# Sequence changes in a 65-residue minibinder against TATA-box binding protein

The target was TATA-box binding protein from Pentapetalae, a protein that recognizes the TATA element of promoters; the sequence used may be a single domain. The binder covers the face of a β-sheet and the loops beside it. The middle of this surface is hydrophobic: Val31, Val54, Val56, Val66, Trp68, Val75, Leu77, Phe79 and Val85 lie on strands, and Leu61, Phe62 and Pro63 extend the patch into a loop. Charged groups border it, with Glu58 and Glu60 on one side and Lys73 and Lys90 on another. Near Asn29, Gly88 and Ala89 the surface is lined by small or polar residues.

No laboratory measurements were made; the structures and the effects on binding are all computational predictions.

Target sequence: MEELYYSSLYGGRVSYQRVETQNITQTVNIVASCDVKFNIKLERLAAAAISHGVVVYEPELFPGLVVWMKQPKIVLLIFASGKMVIAGAKVRDETYTAFANIYPVLKKIQQ

The starting binder is helical. Helices 1 and 2 supply Leu17, Ile24, Phe27 and Ile28 to the hydrophobic patch. Helix 3 runs across the sheet, and its charged residues Asp43, Asp47, Arg61 and Lys64 pair with target residues of opposite charge.

Starting binder sequence: ENPSDRKITAERMKELLKIPEEDIDAFIEALNADVKRKGLTSDEMVDQMKDARMEAIERHRREKQ

Structure prediction before any mutation:
Amino acid sequence: MEELYYSSLYGGRVSYQRVETQNITQTVNIVASCDVKFNIKLERLAAAAISHGVVVYEPELFPGLVVWMKQPKIVLLIFASGKMVIAGAKVRDETYTAFANIYPVLKKIQQ
Amino acid sequence: ENPSDRKITAERMKELLKIPEEDIDAFIEALNADVKRKGLTSDEMVDQMKDARMEAIERHRREKQ
Repeated sequence: MEELYYSSLYGGRVSYQRVETQNITQTVNIVASCDVKFNIKLERLAAAAISHGVVVYEPELFPGLVVWMKQPKIVLLIFASGKMVIAGAKVRDETYTAFANIYPVLKKIQQ
Repeated sequence: ENPSDRKITAERMKELLKIPEEDIDAFIEALNADVKRKGLTSDEMVDQMKDARMEAIERHRREKQ
């Protein structure tokens, strides 16, 4: 259901590579990845994503942009290619929520 | 077990982030292995990654001065 929302195409031609790492402990660490299939201007994203948490873009050290999102408490690694990693989720819904939070920002700066 | 072995260090974070984006699966596997080996919760992993990243950036900036 919510994976269908991830995979549905809304003006962005999103095709998901779903790499789900299941940790079977009670404190589950879920890592997901996806590809929004459009290029992202990371300098603009760095400015636009500040309201979501701590944003770090230091391309000399790492070519991706990193967001430590406050709600949910997770980390996102976002690359200019449109590929991204969502890590630190405790339940799968947190990965969906994190994506839903950042995707409008990605779409806004797409242009 | 040594308490310092439960931390993602600035140097380890730098190693993880050298994995190229073409190899995202390798990054995910390495991160998950570190979390499991160190016995970290997801919240601890997120906090430690942030602390390690900020320390690595600070060290880099000092080296440029």

Each variant below was compared with the running best, which at first was this starting binder.

## 1. L17F + E21G

Both changes fell in helix 1. Leu17 lay against target Phe62, while Glu21 covered Phe79 and hydrogen-bonded to Ser81. The pair is predicted to be damaging, and the running best stayed as it was. Phe17 kept the contact with Phe62, but Gly21 was left with only marginal contact near Pro63 and Phe79. Glycine has no side chain to replace what glutamate provided, which may account for part of the loss, although the two changes were not separated.

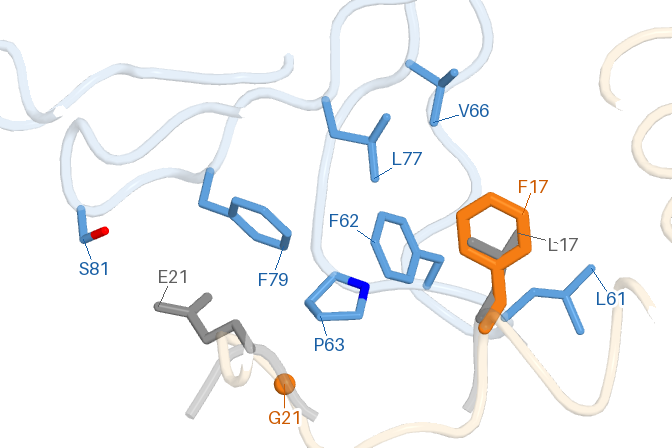
Close-up of L17F + E21G, with the old side chains in gray, the new ones in orange and target residues including Phe62, Pro63, Phe79 and Ser81 in blue. The close-ups each come from a single predicted structure, whose polar contacts are dashed; a bond that most other predictions lack is treated as absent in the text.

## 2. D25V + I57G

Asp25, in helix 2, had no lasting contact with the target. Ile57, in helix 3, sat against Val56, Glu58 and Leu61. Predicted affinity falls sharply with this pair, so it was not carried forward. The variant's modelled position on the target was too uncertain for its new contacts to be read. Removing the whole isoleucine side chain from a largely hydrophobic spot is a plausible contributor, but no contacts are available to test the idea.

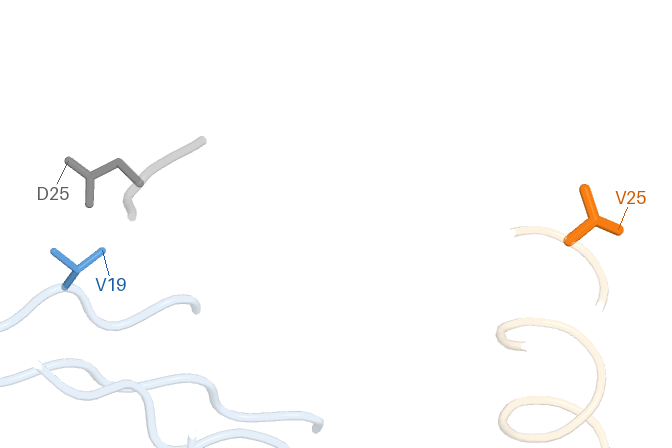
Close-up of D25V, with the variant laid onto the earlier design's pose and target residue Val19 drawn.

## 3. I28Y + V46Q

Ile28, in helix 2, rested on Val31. Val46, in helix 3, covered Lys73 and Ile74, and its backbone hydrogen-bonded to Trp68. The variant is predicted to be strongly damaging, and the running best was kept. This happened despite added contacts: Tyr28 reached Ser15 as well as Val31, and the Gln46 side chain hydrogen-bonded to the backbone of Lys73, Ile74 and Gly88 while the backbone bond to Trp68 remained. The contacts therefore do not explain the result. One possibility is that a polar amide is costly where valine had been.

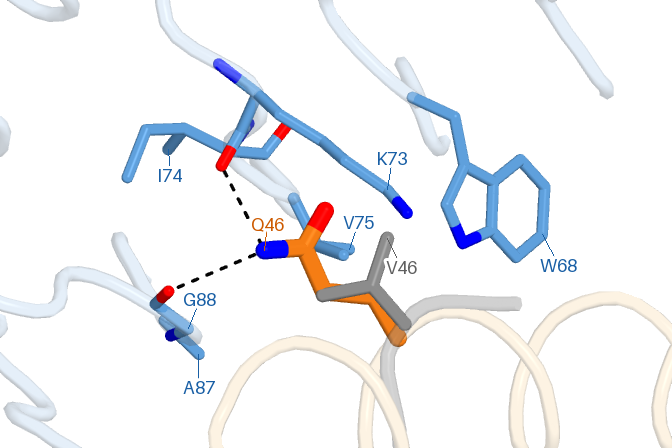
Close-up of V46Q beside target residues Trp68, Lys73, Ile74, Val75, Ala87 and Gly88.

## 4. S42N + D43Q

These neighbors lie at the start of helix 3. Ser42 fitted against Asn29 and Gly88; Asp43 touched Lys73 and formed a salt bridge with Lys90. Predicted affinity falls by a large margin, and the pair was dropped. The Asn42 side chain gained hydrogen bonds to the backbone of Val28, Asn29 and Ala89 and also touched Lys90. Gln43 still met Lys73 but, being neutral, gave up the salt bridge. The larger side chain at position 42 may have been a poor fit, though the pair cannot show which change mattered.

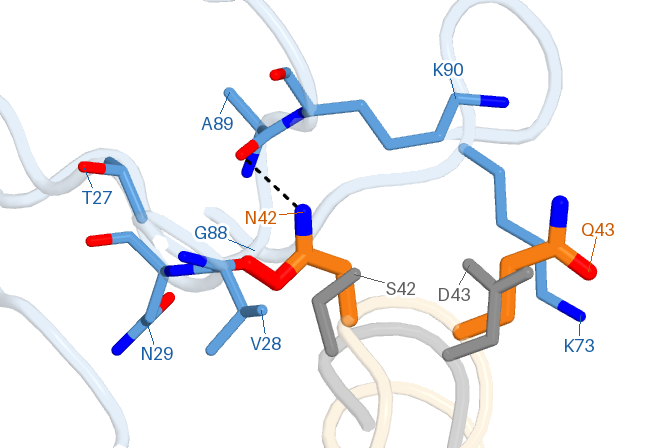
Close-up of S42N + D43Q beside target residues Val28, Asn29, Lys73, Gly88, Ala89 and Lys90.

## 5. N32L + V35A

Both positions are in helix 2, and both made only marginal contact: Asn32 near Asn29 and Val31, Val35 near Asn29. The pair is predicted to be advantageous and became the new running best. Leu32 now lay against Ser15 and Val31, while Ala35 remained marginal, close to Gln17 and Asn29. A likely reason is that leucine offers Val31 a hydrophobic partner where asparagine had offered a polar one. The contribution of V35A is unknown.

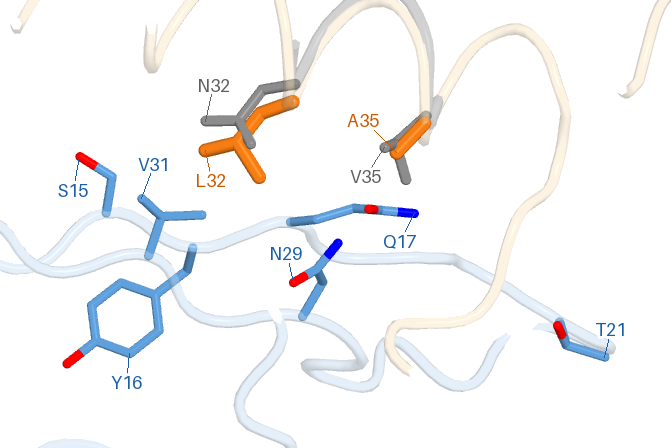
Close-up of N32L + V35A beside target residues Ser15, Tyr16, Gln17, Thr21, Asn29 and Val31.

## 6. R53Y + R59Q

Arg53, in helix 3, lay across Val56 and Trp68. Arg59, in the same helix, had no lasting target contact. Predicted affinity rises, and both changes were carried forward. Tyr53 covered a wider area than arginine had, reaching Val56, Leu61, Phe62, Val66 and Trp68. Gln59 still touched nothing steadily. Leu32 also picked up Gln17, whereas the backbone hydrogen bond from Val46 to Trp68 disappeared. An aromatic ring probably suits this hydrophobic, partly aromatic pocket better than a charged chain does.

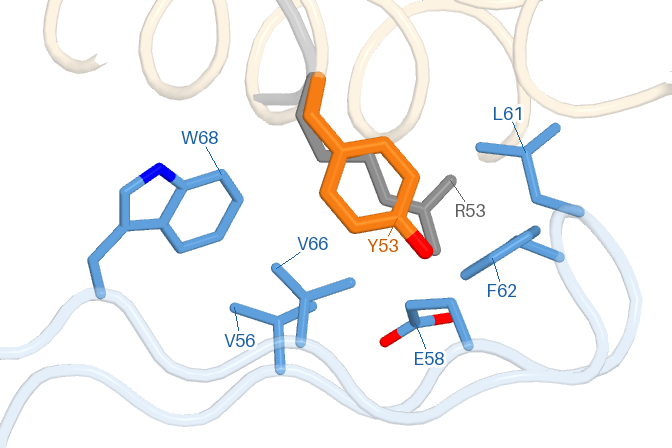
Close-up of R53Y beside target residues Val56, Glu58, Leu61, Phe62, Val66 and Trp68.

## 7. E21W + S42T

In the running best, Glu21 still covered Phe79 and hydrogen-bonded to Ser81. Ser42 touched Asn29 and Gly88, and its side chain now hydrogen-bonded to the Gly88 backbone. The variant is predicted to be severely damaging, and the running best was unchanged. Trp21 touched Pro63 and Phe79 without the bond to Ser81. The Thr42 side chain switched its hydrogen bond to the Val28 backbone and added contact with Lys90, while Val46 lost Ile74. Both new residues are bulkier than the old ones, so crowding is possible, but the contacts do not demonstrate it.

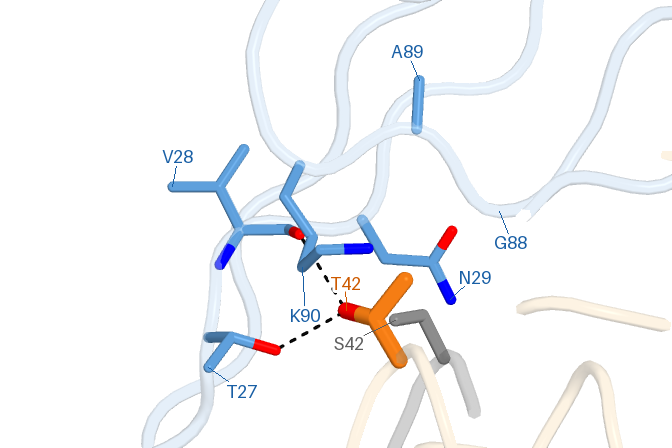
Close-up of S42T beside target residues Thr27, Val28, Asn29, Gly88, Ala89 and Lys90.

## 8. L32N + K36R

This variant restored asparagine at position 32, where leucine had been touching Gln17, Asn29 and Val31. Lys36, also in helix 2, only grazed Gln17. Predicted affinity falls, and leucine was retained. Asn32 hydrogen-bonded to Asn29 and met Gln17 and Val19, but its contact with Val31 was gone. Arg36 stayed marginal, near Val19 and Glu20. Losing the hydrophobic match with Val31 is a reasonable explanation, and it agrees with variant 5, though K36R was present too.

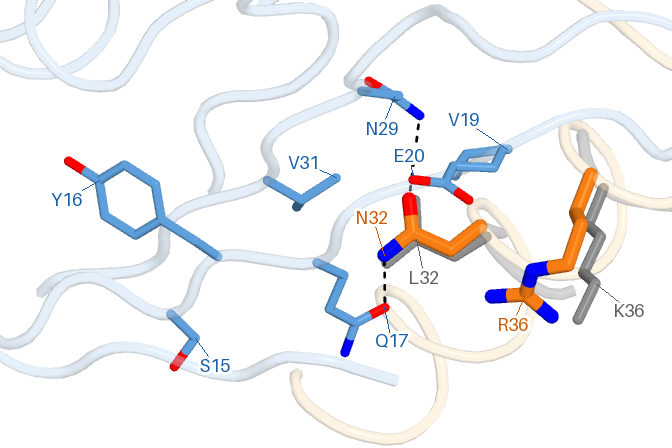
Close-up of L32N + K36R beside target residues Ser15, Tyr16, Gln17, Val19, Glu20, Asn29 and Val31.

## 9. L17H + L32F

Leu17 faced Phe62, and Leu32 covered Gln17, Asn29 and Val31. Replacing them with histidine and phenylalanine is predicted to be damaging, so both leucines stayed. Contacts nevertheless increased: His17 reached Phe62, Pro63 and Leu77, Phe32 added Ser15 and Tyr16, and the binder's Met13 and Lys14 came to rest on Phe62. Tyr53, however, lost Val56. The gains give no clear account of the fall. Histidine is more polar than leucine, which may suit Phe62 less well.

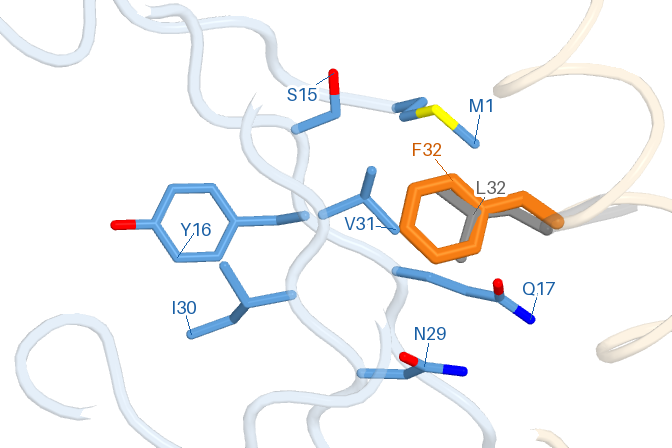
Close-up of L32F beside target residues Met1, Ser15, Tyr16, Gln17, Asn29, Ile30 and Val31.

## 10. D25Y + K36T

Asp25 had no lasting contact, and Lys36 only skimmed Gln17. The pair is predicted to be tolerated, with affinity essentially unchanged, and it was not carried forward. Tyr25 found a new neighbor in Arg13, and Thr36 remained marginal beside Gln17. The backbone of the binder's Leu40 gained a hydrogen bond to Gln17, while Leu32 lost its contact with that residue. Both positions had contributed little contact to begin with, which probably explains why changing them made so little difference.

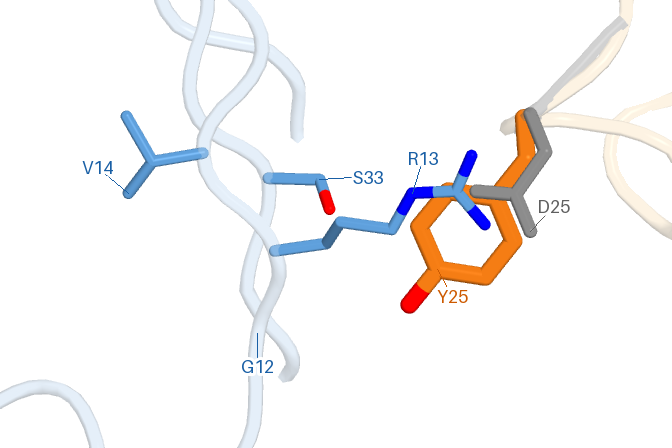
Close-up of D25Y beside target residues Gly12, Arg13, Val14 and Ser33.

## 11. I24P + F27L

These helix 2 residues both faced the sheet, Ile24 against Lys83 and Val85 and Phe27 against Leu77. Predicted affinity falls, and the running best was kept. Pro24 touched Ser33 instead of its former neighbors, and the smaller Leu27 made only slight contact with Leu77 and Val85. Ile28 gained Ala32. Weaker hydrophobic cover at both positions is the likely cause; how much each change contributed cannot be said.

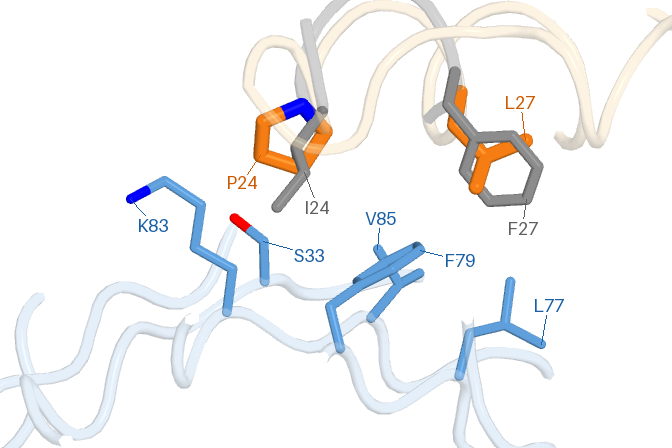
Close-up of I24P + F27L beside target residues Ser33, Leu77, Phe79, Lys83 and Val85.

## 12. E21Q + K50M

Glu21 covered Phe79 and hydrogen-bonded to Ser81. Lys50, in helix 3, lay along Val54 and Trp68. The variant is predicted to be damaging and was set aside. Gln21 still met Phe79 but lost the bond to Ser81, whereas Met50 kept both of lysine's neighbors. The lost hydrogen bond is the most visible difference and may have contributed, but an effect of K50M cannot be excluded.

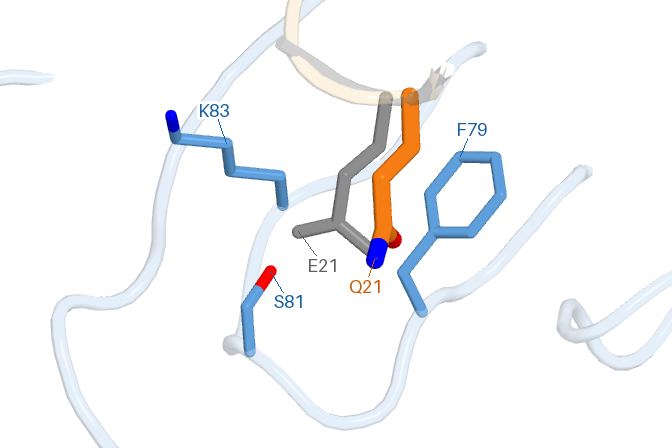
Close-up of E21Q beside target residues Phe79, Ser81 and Lys83.

## 13. E21F + V46S

Glu21 held the same contacts as before, and Val46 covered Lys73 and Ile74. Together the changes are predicted to be highly damaging, and neither was kept. Phe21 met Pro63 and Phe79. Ser46 regained a backbone hydrogen bond to Trp68 but lost the side-chain cover over Lys73 and Ile74. Elsewhere, Leu32 lost Gln17, Met45 lost Ala87 and Met54 lost Val56. Serine is probably too small and too polar to do valine's work here, although E21F may share the blame.

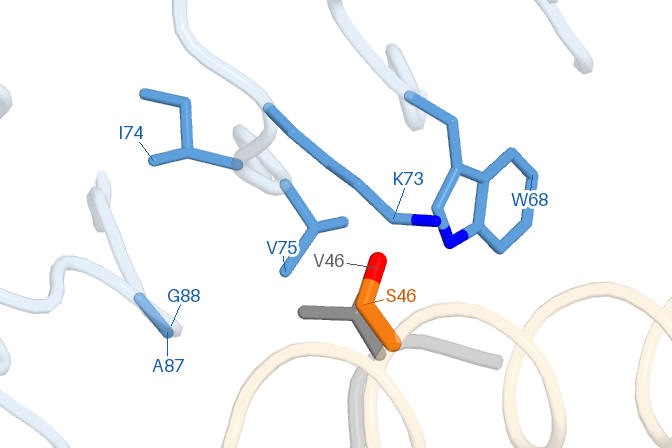
Close-up of V46S beside target residues Trp68, Lys73, Ile74, Val75, Ala87 and Gly88.

## 14. P20L + E29K

Neither Pro20, in helix 1, nor Glu29, in helix 2, had a lasting contact with the target. The pair is predicted to be advantageous and became the running best. Leu20 settled against Phe62, Leu77 and Phe79, while Lys29 still touched nothing steadily. Glu21 moved to Phe62 and Pro63, giving up Phe79 and the bond to Ser81, and Phe27 lost Leu77. The new hydrophobic contacts of Leu20 plausibly outweighed those losses, though E29K was not tested alone.

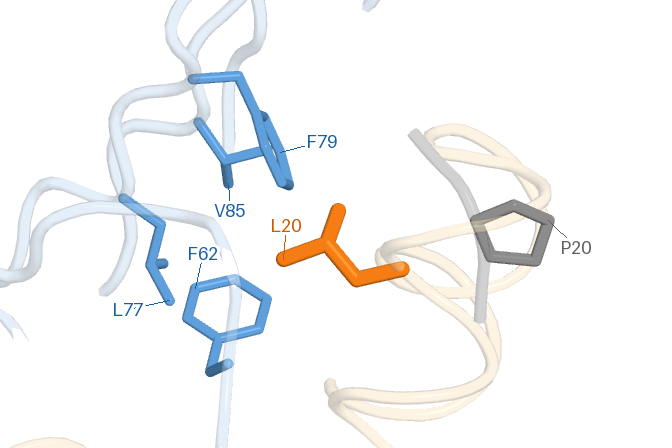
Close-up of P20L beside target residues Phe62, Leu77, Phe79 and Val85, with the old binder laid onto the new pose.

## 15. L17H + Y53L

Leu17 lay against Phe62, and Tyr53 covered Val56, Leu61, Phe62, Val66 and Trp68. Predicted affinity falls steeply, so the running best was unchanged. His17 still touched Phe62, and Leu53 kept every tyrosine neighbor except Leu61. Leu20 lost Leu77, Glu21 lost Phe62 and Val46 lost Ile74. Leucine has no aromatic ring to set against Phe62 and Trp68, which may matter, but the histidine could be equally responsible.

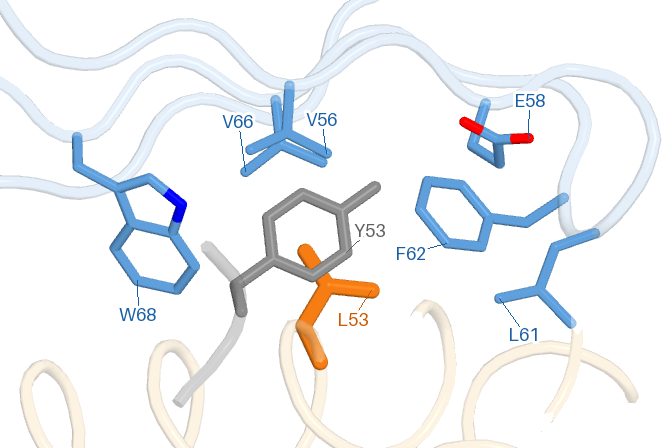
Close-up of Y53L beside target residues Val56, Glu58, Leu61, Phe62, Val66 and Trp68.

## 16. D43K + Y53F

Asp43 touched Lys73 and paired with Lys90; Tyr53 had the same broad contacts as before. The two changes are predicted to be tolerated, with no real shift in affinity, and the running best stood. The Lys43 side chain hydrogen-bonded to the backbone of Lys73 and Gly88 and formed a salt bridge with Glu94. Phe53 held Val56, Val66 and Trp68 but lost Leu61 and Phe62. Keeping an aromatic ring at position 53 probably helped, and the new salt bridge may have made up for the old one.

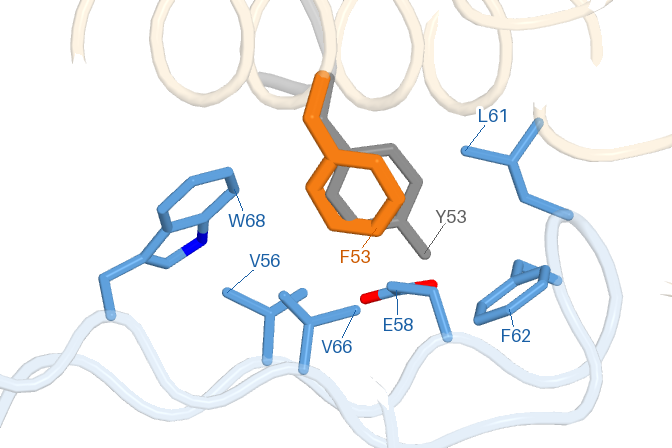
Close-up of Y53F beside target residues Val56, Glu58, Leu61, Phe62, Val66 and Trp68.

## 17. L20Q + K64D

Leu20 covered Phe62, Leu77 and Phe79. Lys64, near the end of helix 3, formed a salt bridge with Glu60. The pair is predicted to be very damaging and was rejected. Gln20 kept Phe62 and Phe79 but lost Leu77, and Glu21 lost Phe62. Asp64 placed a negative charge close to Glu60, which is also negative. Repulsion in place of attraction is a likely factor, with the polar residue at position 20 a possible second one.

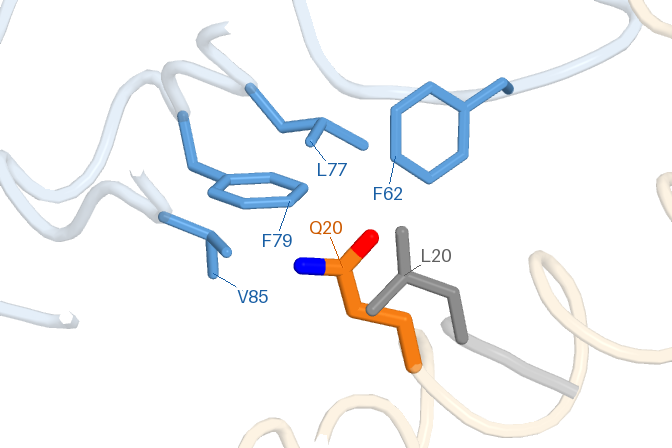
Close-up of L20Q beside target residues Phe62, Leu77, Phe79 and Val85.

## 18. Y53D + K64S

Tyr53 again covered its hydrophobic pocket, and Lys64 was paired with Glu60. The variant is predicted to be damaging, and both original residues were kept. Asp53 touched only Trp68, and Ser64 made no lasting contact, so the salt bridge was gone. Asp43 gained contact with Lys90. A short, charged side chain is a poor match for the pocket around position 53, which probably explains part of the fall.

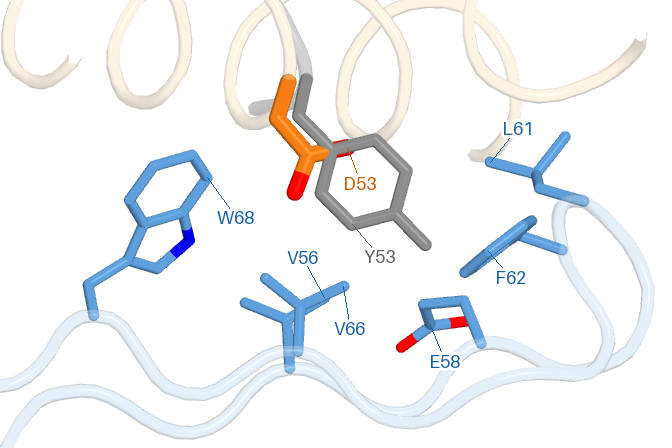
Close-up of Y53D beside target residues Val56, Glu58, Leu61, Phe62, Val66 and Trp68.

## The overall best design

The best design was the one reached at variant 14. It combines N32L, V35A, R53Y, R59Q, P20L and E29K, and its predicted affinity is far better than that of the starting binder. Its modelled interface is confident.

Final binder sequence: ENPSDRKITAERMKELLKILEEDIDAFIKALLADAKRKGLTSDEMVDQMKDAYMEAIEQHRREKQ

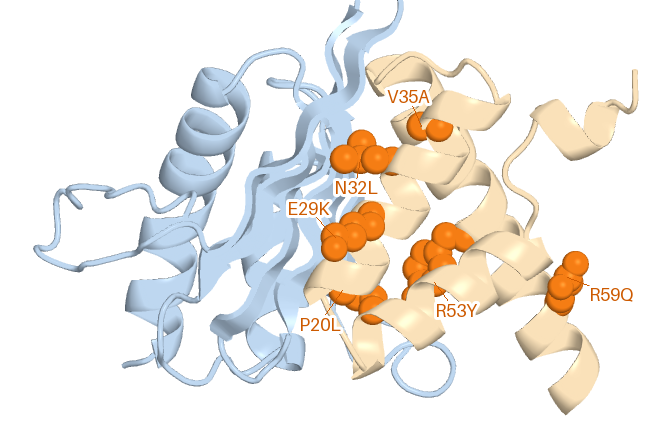
The whole final complex, with the target in pale blue, the binder in pale orange and the side chains that differ from the start shown as orange spheres.

## What this target wants from a binder

The predictions favor hydrophobic side chains over the center of the sheet and its neighboring loop. Position 53 is the clearest case: an aromatic residue is favored against Val56, Val66 and Trp68, with tyrosine and phenylalanine both acceptable, while leucine and aspartate appeared only in losing pairs. Leucine is favored at position 20, over Phe62, Leu77 and Phe79, and at position 32, beside Val31. Polar replacements at both sites accompanied losses, as did the larger phenylalanine at 32. Ile24, Phe27 and Ile57 also appear worth keeping, though each was tested only once and in company.

Where helix 3 crosses Lys73, Ile74 and Gly88, the predictions favor a compact fit: valine at 46 and serine at 42. Glutamine or serine at 46, and asparagine or threonine at 42, all came with large predicted losses, even where hydrogen bonds were gained. Extra contacts alone are therefore a poor guide.

At the rim, charge should complement the target. Lysine at 64 suits Glu60, and aspartate there is best avoided. Position 43 is less strict, since lysine was tolerated in place of aspartate. Asp47 with Lys73 and Arg61 with Glu58 look sensible by the same logic but were never varied. Glutamate at 21 is the safest choice, because all four replacements fell in losing pairs, although its bond to Ser81 is absent from the best design. Positions 25 and 36 seem to matter little.

Most of these lessons come from paired changes, so single changes would be needed to confirm them.